A tyrosine on a helix of ADP-ribosylation factor-like 5A, a small GTPase, sits at the heart of the site covered by this 76-residue helical minibinder. Every structure here is computed, and every effect on binding is a prediction rather than a measurement.

Target sequence: MGIIFTKLWRLFNHQEHKVIIVGLDNAGKTTILYQFSMNEVVHTSPTIGSNVEEIVVNNTHFLMWDIGGQESLRSSWNTYYTNTEFVIVVVDSTDRERISVTREELYRMLAHEDLKKAGLLIFANKQDVKGCLTVAEISQSLQLTSVKDHQWHIQACCALTGEGLCQGLEWMMSRLRVR

Starting binder: PSAEERAEEFFNFLAELVDAFYEQIDPNNPEAREIYREAQEIIRAARAGEMSYVEANERLVRLLERFRRIIRREAQ

That tyrosine is the target's Tyr34. The binder surrounds it with Phe10, Phe13, Leu14 and Leu17 from helix 1 and Leu64 from helix 3. Helix 3 also rests against Leu160 in a target loop and makes polar contacts with the target's Asn26, Thr30 and Glu53. All substitutions below are in the binder.

## Design 1: position 68

Arg68→Met, in helix 3, makes the design more likely to bind, by the model. The arginine hydrogen-bonds to target Thr30 and forms a salt bridge with Glu53, whereas methionine only grazes Glu53. Losing those contacts does not explain the gain, though the arginine may cost more to desolvate than it repays. Met68 is carried forward.

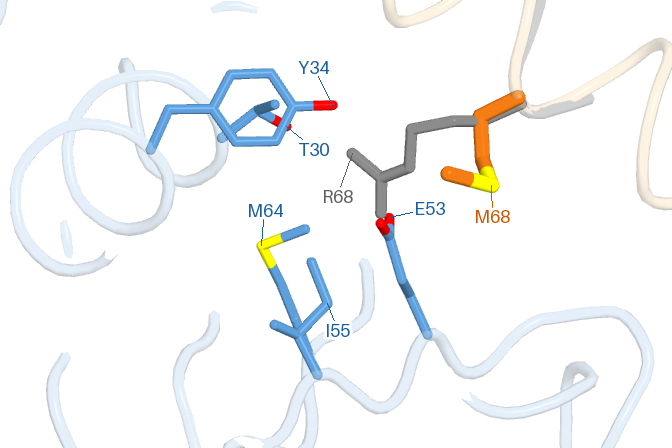
Arg68→Met near target Thr30, Tyr34 and Glu53, with the old side chain gray, the new one orange and target residues blue. Only one of the repeated predictions is pictured each time, with dashes for its possible hydrogen bonds; the description keeps to bonds found in a majority of the models.

## Design 2: positions 3, 10, 58 and 65

With Ala3→Asn, Phe10→Ser, Glu58→Ile and Glu65→Leu, the model finds binding far less likely and cannot place the binder reliably. Serine removes a ring that lies against target Thr31, Tyr34, Gln35 and Met38, and leucine cannot keep Glu65's hydrogen bond to target Thr30. Either could matter, but the effects cannot be separated. The set is dropped.

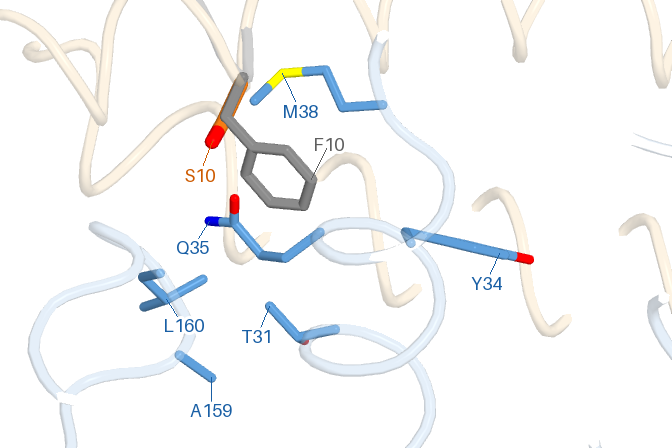
Phe10→Ser, laid onto the earlier design's pose, beside target Thr31, Tyr34, Gln35 and Met38.

## Design 3: position 61

Val61→Gly leaves the design far less likely to bind, by the model. Valine sits against target Thr30 and Thr31; glycine holds no lasting contact, and the binder's Pro1 also loses touch with target Gly2. Glycine probably opens a gap and may loosen helix 3. Valine stays.

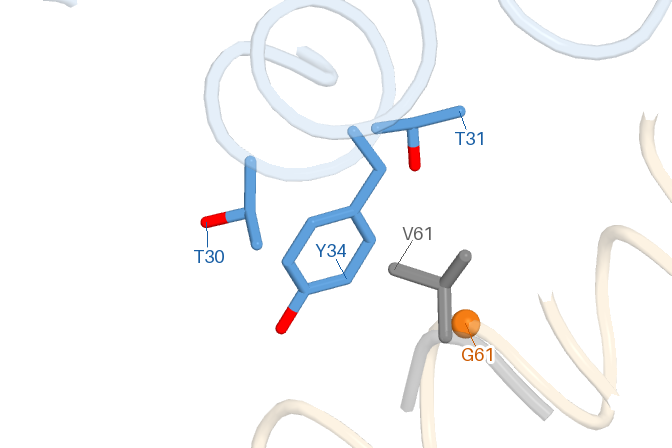
Val61→Gly with target Thr30, Thr31 and Tyr34.

## Design 4: positions 6, 9, 10 and 65

Arg6→Glu, Glu9→Arg, Phe10→Asn and Glu65→Asp together make predicted binding far less likely, and no dependable pose emerges. The charge reversals affect Arg6, which hydrogen-bonds to the backbone of target Thr161, and Glu9, which lies against target Met38. Position 10 turns polar, and the shorter acid at 65 may fall short of target Thr30. Any of these could contribute, and none is kept.

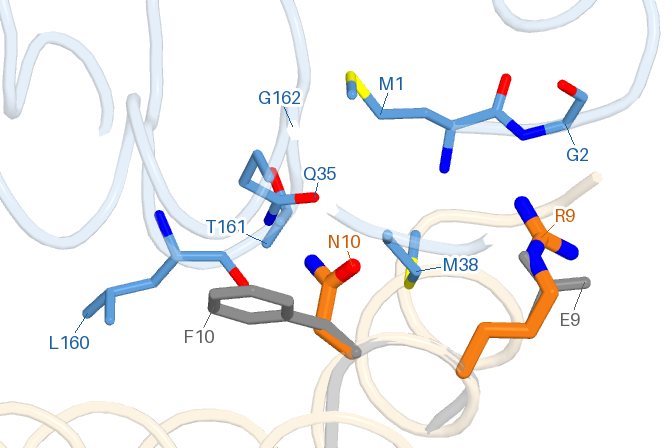
Phe10→Asn and Glu9→Arg, superimposed on the earlier pose, with target Gln35, Met38, Leu160 and Thr161.

## Design 5: position 24

Gln24→Arg, in helix 1, is more likely to bind than the best design so far, by the model. Glutamine has no steady partner on the target, while the longer arginine hydrogen-bonds to Thr44 on a target strand. This added reach plausibly accounts for the gain, even though the binder's Pro1 leaves target Gly2. Arg24 is kept alongside Met68.

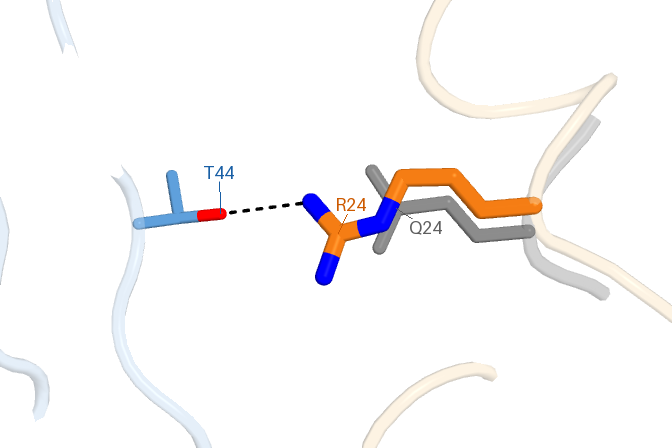
Gln24→Arg with target Thr44.

## Design 6: positions 10, 13, 17 and 62

Combining Phe10→Leu, Phe13→Ile, Leu17→Val and Arg62→Thr gives a design the model considers far less likely to bind, with no reliable placement. The helix 1 side chains around target Tyr34 stay hydrophobic but shrink, suggesting that size and shape matter. However, Arg62, which hydrogen-bonds to target Asn26, changes too, so the cause is uncertain. All are discarded.

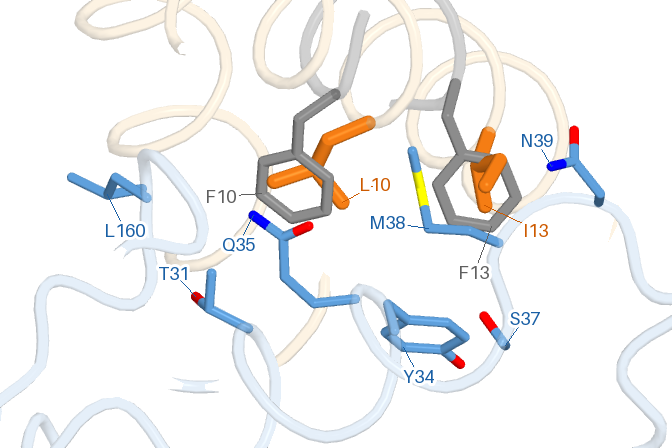
Phe10→Leu and Phe13→Ile among target Thr31, Tyr34, Gln35, Ser37 and Met38.

## Design 7: position 54

After Val54→Ala, in helix 3, binding is far less likely, by the model. Alanine loses valine's packing against target Leu160, and the binder's Asn57 loses its hydrogen bond to that leucine's backbone. Farther along, binder Arg72 gains a hydrogen bond to the backbone of target Ser50, hinting that the helix shifts without its anchor. Val54 is retained.

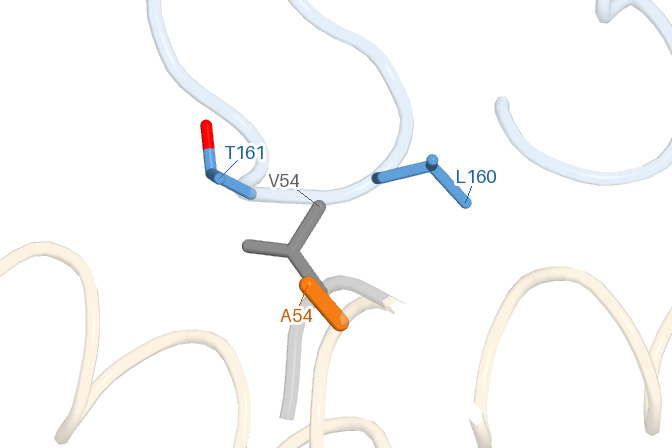
Val54→Ala beside target Leu160 and Thr161.

## Design 8: position 32

Ala32→Gly is about as likely to bind as the best design so far, by the model. Neither residue at this helix 2 position keeps contact with the target, which probably explains the indifference. Alanine remains.

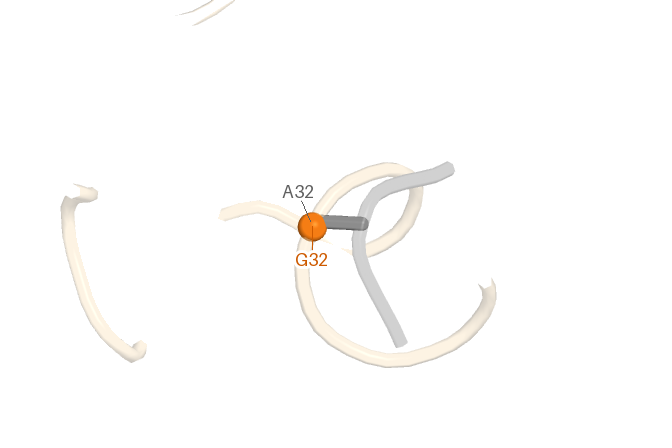
Ala32→Gly, with no target residue close enough to draw.

## Design 9: position 64

The model judges Leu64→Tyr less likely to bind. Like leucine, the new tyrosine meets target Tyr34 from helix 3, but the binder's Leu17 loses its own contact with that ring. The bulkier side chain seems to disturb the packing shared between the helices, and it is not adopted.

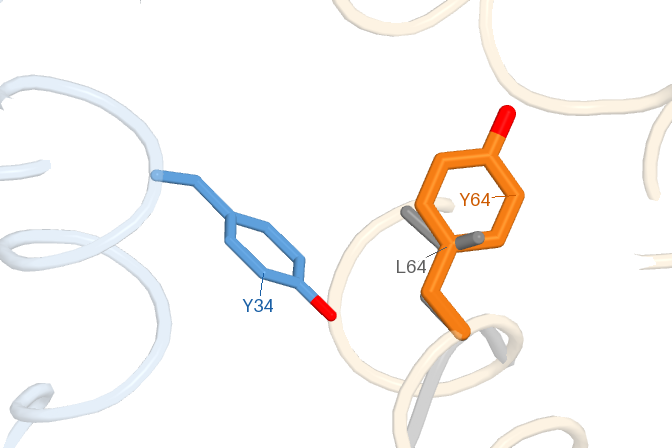
Leu64→Tyr next to target Tyr34.

## Design 10: position 16

Glu16→Asp leaves the modelled likelihood of binding essentially unchanged. This shortens a helix 1 side chain while preserving its charge, and neither acid steadily engages the target. Glu16 stays.

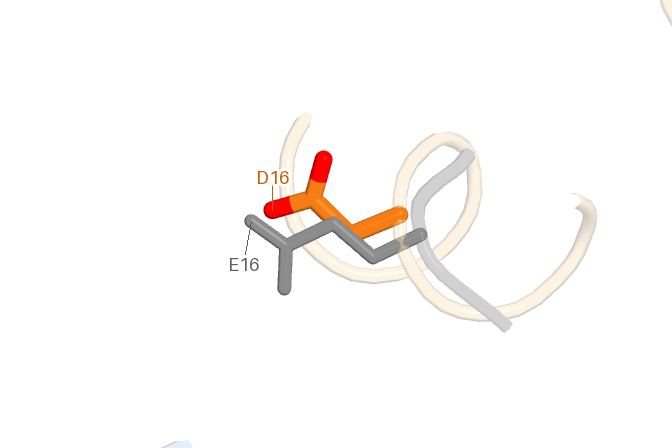
Glu16→Asp, with no target residue within drawing distance.

## Design 11: position 21

With Phe21→Val, in helix 1, the design is about equally likely to bind, by the model. The ring's contact with target Tyr34 disappears, while binder Arg6 gains a salt bridge to target Glu163. Either the ring contributes little or the bridge compensates. The substitution is not carried forward.

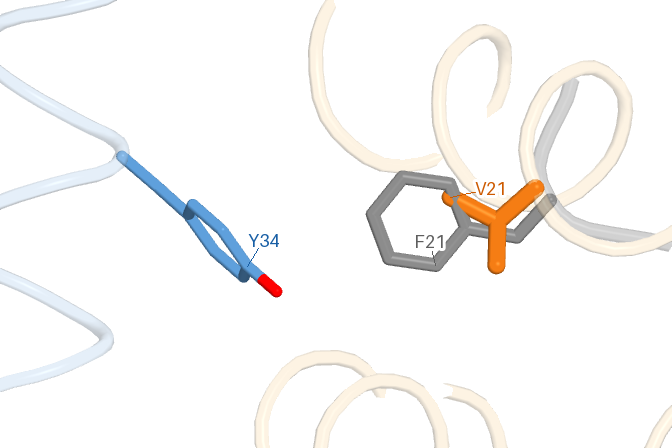
Phe21→Val with target Tyr34.

## Design 12: positions 33, 62, 65 and 67

Arg33→Gln, Arg62→Glu, Glu65→Lys and Phe67→Leu together make the design more likely to bind, by the model. In helix 3, Lys65 still lies against target Thr30 but exchanges the glutamate's hydrogen bond there for a salt bridge with target Asp25. Glu62 merely brushes target Asn26, where arginine made a hydrogen bond. Binder positions 33 and 67 have no steady target contact before or after. The salt bridge is an attractive explanation, but no design isolates it. All four substitutions join the best design so far.

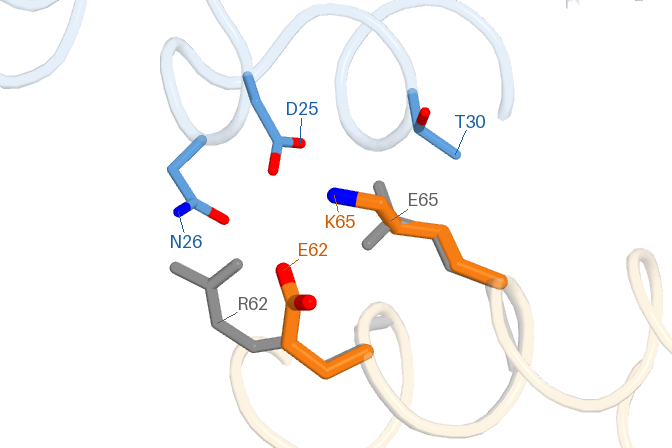
Glu65→Lys and Arg62→Glu with target Asp25, Asn26 and Thr30.

## Design 13: position 10

Phe10→Glu alone makes binding far less likely, by the model, and leaves no trustworthy pose. Phenylalanine fits against target Thr31, Tyr34, Gln35 and Met38. Glutamate presumably gives up that packing and brings a charge that is costly to bury. Phe10 is retained.

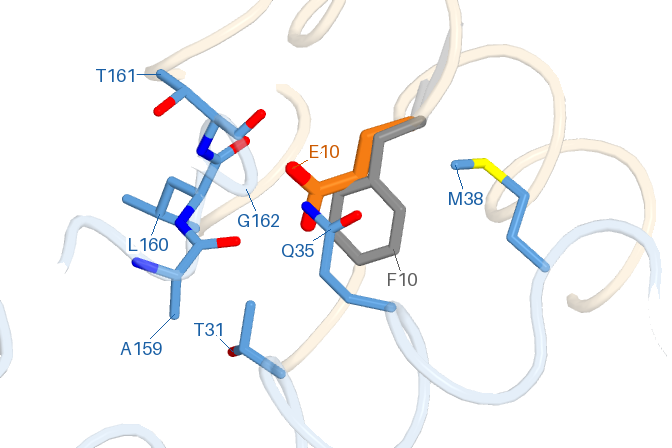
Phe10→Glu, laid onto the earlier pose, with target Thr31, Gln35, Met38 and Leu160.

## Design 14: position 6

Arg6→Pro yields a design that is less likely to bind, by the model. By now the arginine only skims target Thr161, Gly162 and Glu163, and proline keeps a light touch on Thr161. So little contact changes that distortion of helix 1 by proline, which lacks a backbone amide hydrogen, seems the likelier cause. Arginine stays.

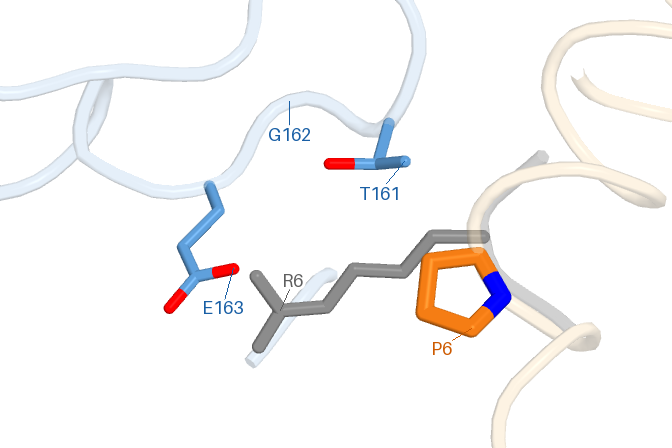
Arg6→Pro near target Thr161, Gly162 and Glu163.

## Design 15: positions 6, 13, 14 and 58

For Arg6→Tyr, Phe13→Tyr, Leu14→Phe and Glu58→Ser, the model finds binding far less likely and settles on no convincing pose. Phe13 lies against target Tyr34, Ser37 and Met38, and Leu14 against Tyr34, so an added hydroxyl and a larger ring may crowd the site. Serine may also forfeit Glu58's packing against target Leu160. No single substitution can be blamed, and none is kept.

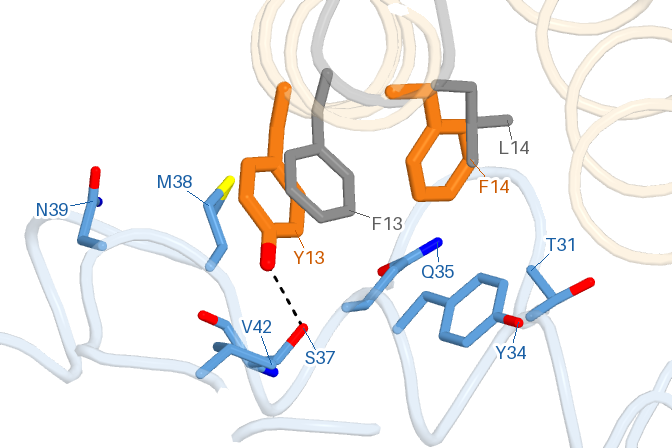
Phe13→Tyr and Leu14→Phe with target Tyr34, Ser37 and Met38.

## The final design

Design 12 is the best overall, carrying Gln24→Arg, Arg33→Gln, Arg62→Glu, Glu65→Lys, Phe67→Leu and Arg68→Met. By the model, it is far more likely to bind than the starting design, and its interface is predicted with confidence.

Final sequence: PSAEERAEEFFNFLAELVDAFYERIDPNNPEAQEIYREAQEIIRAARAGEMSYVEANERLVELLKRLMRIIRREAQ

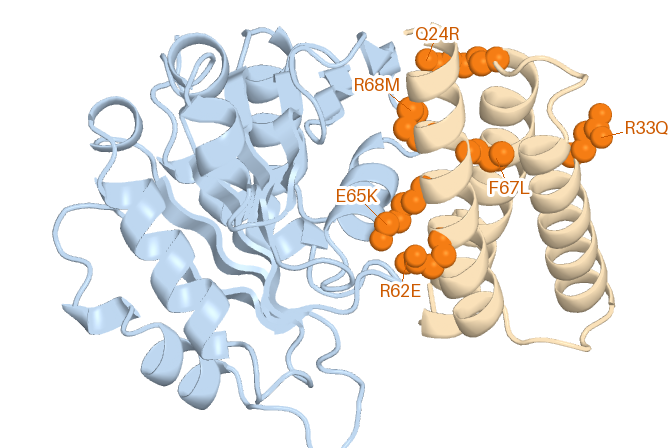
The whole final complex, with the target pale blue, the binder pale orange and side chains that differ from the start as orange spheres.

## What this target wants

The predictions favor a closely fitted hydrophobic surface around the target's Tyr34 helix. In the binder, that means phenylalanine at 10, valine at 61 and leucine rather than tyrosine at 64, with valine at 54 against target Leu160. Single substitutions support each of these. The binder's Phe13, Leu14 and Leu17 complete the surface, although they are changed only in combinations, while position 21 tolerates valine.

Around that core, the predictions favor arginine at 24 reaching target Thr44 and methionine over arginine at 68. Lysine at 65, facing target Asp25, is favored as part of a group, and binder Arg72 retains its salt bridge with target Glu53. The changes to avoid, by the model, are trimming the valines at 54 and 61, putting an acid at 10, crowding target Tyr34 and placing proline early in helix 1.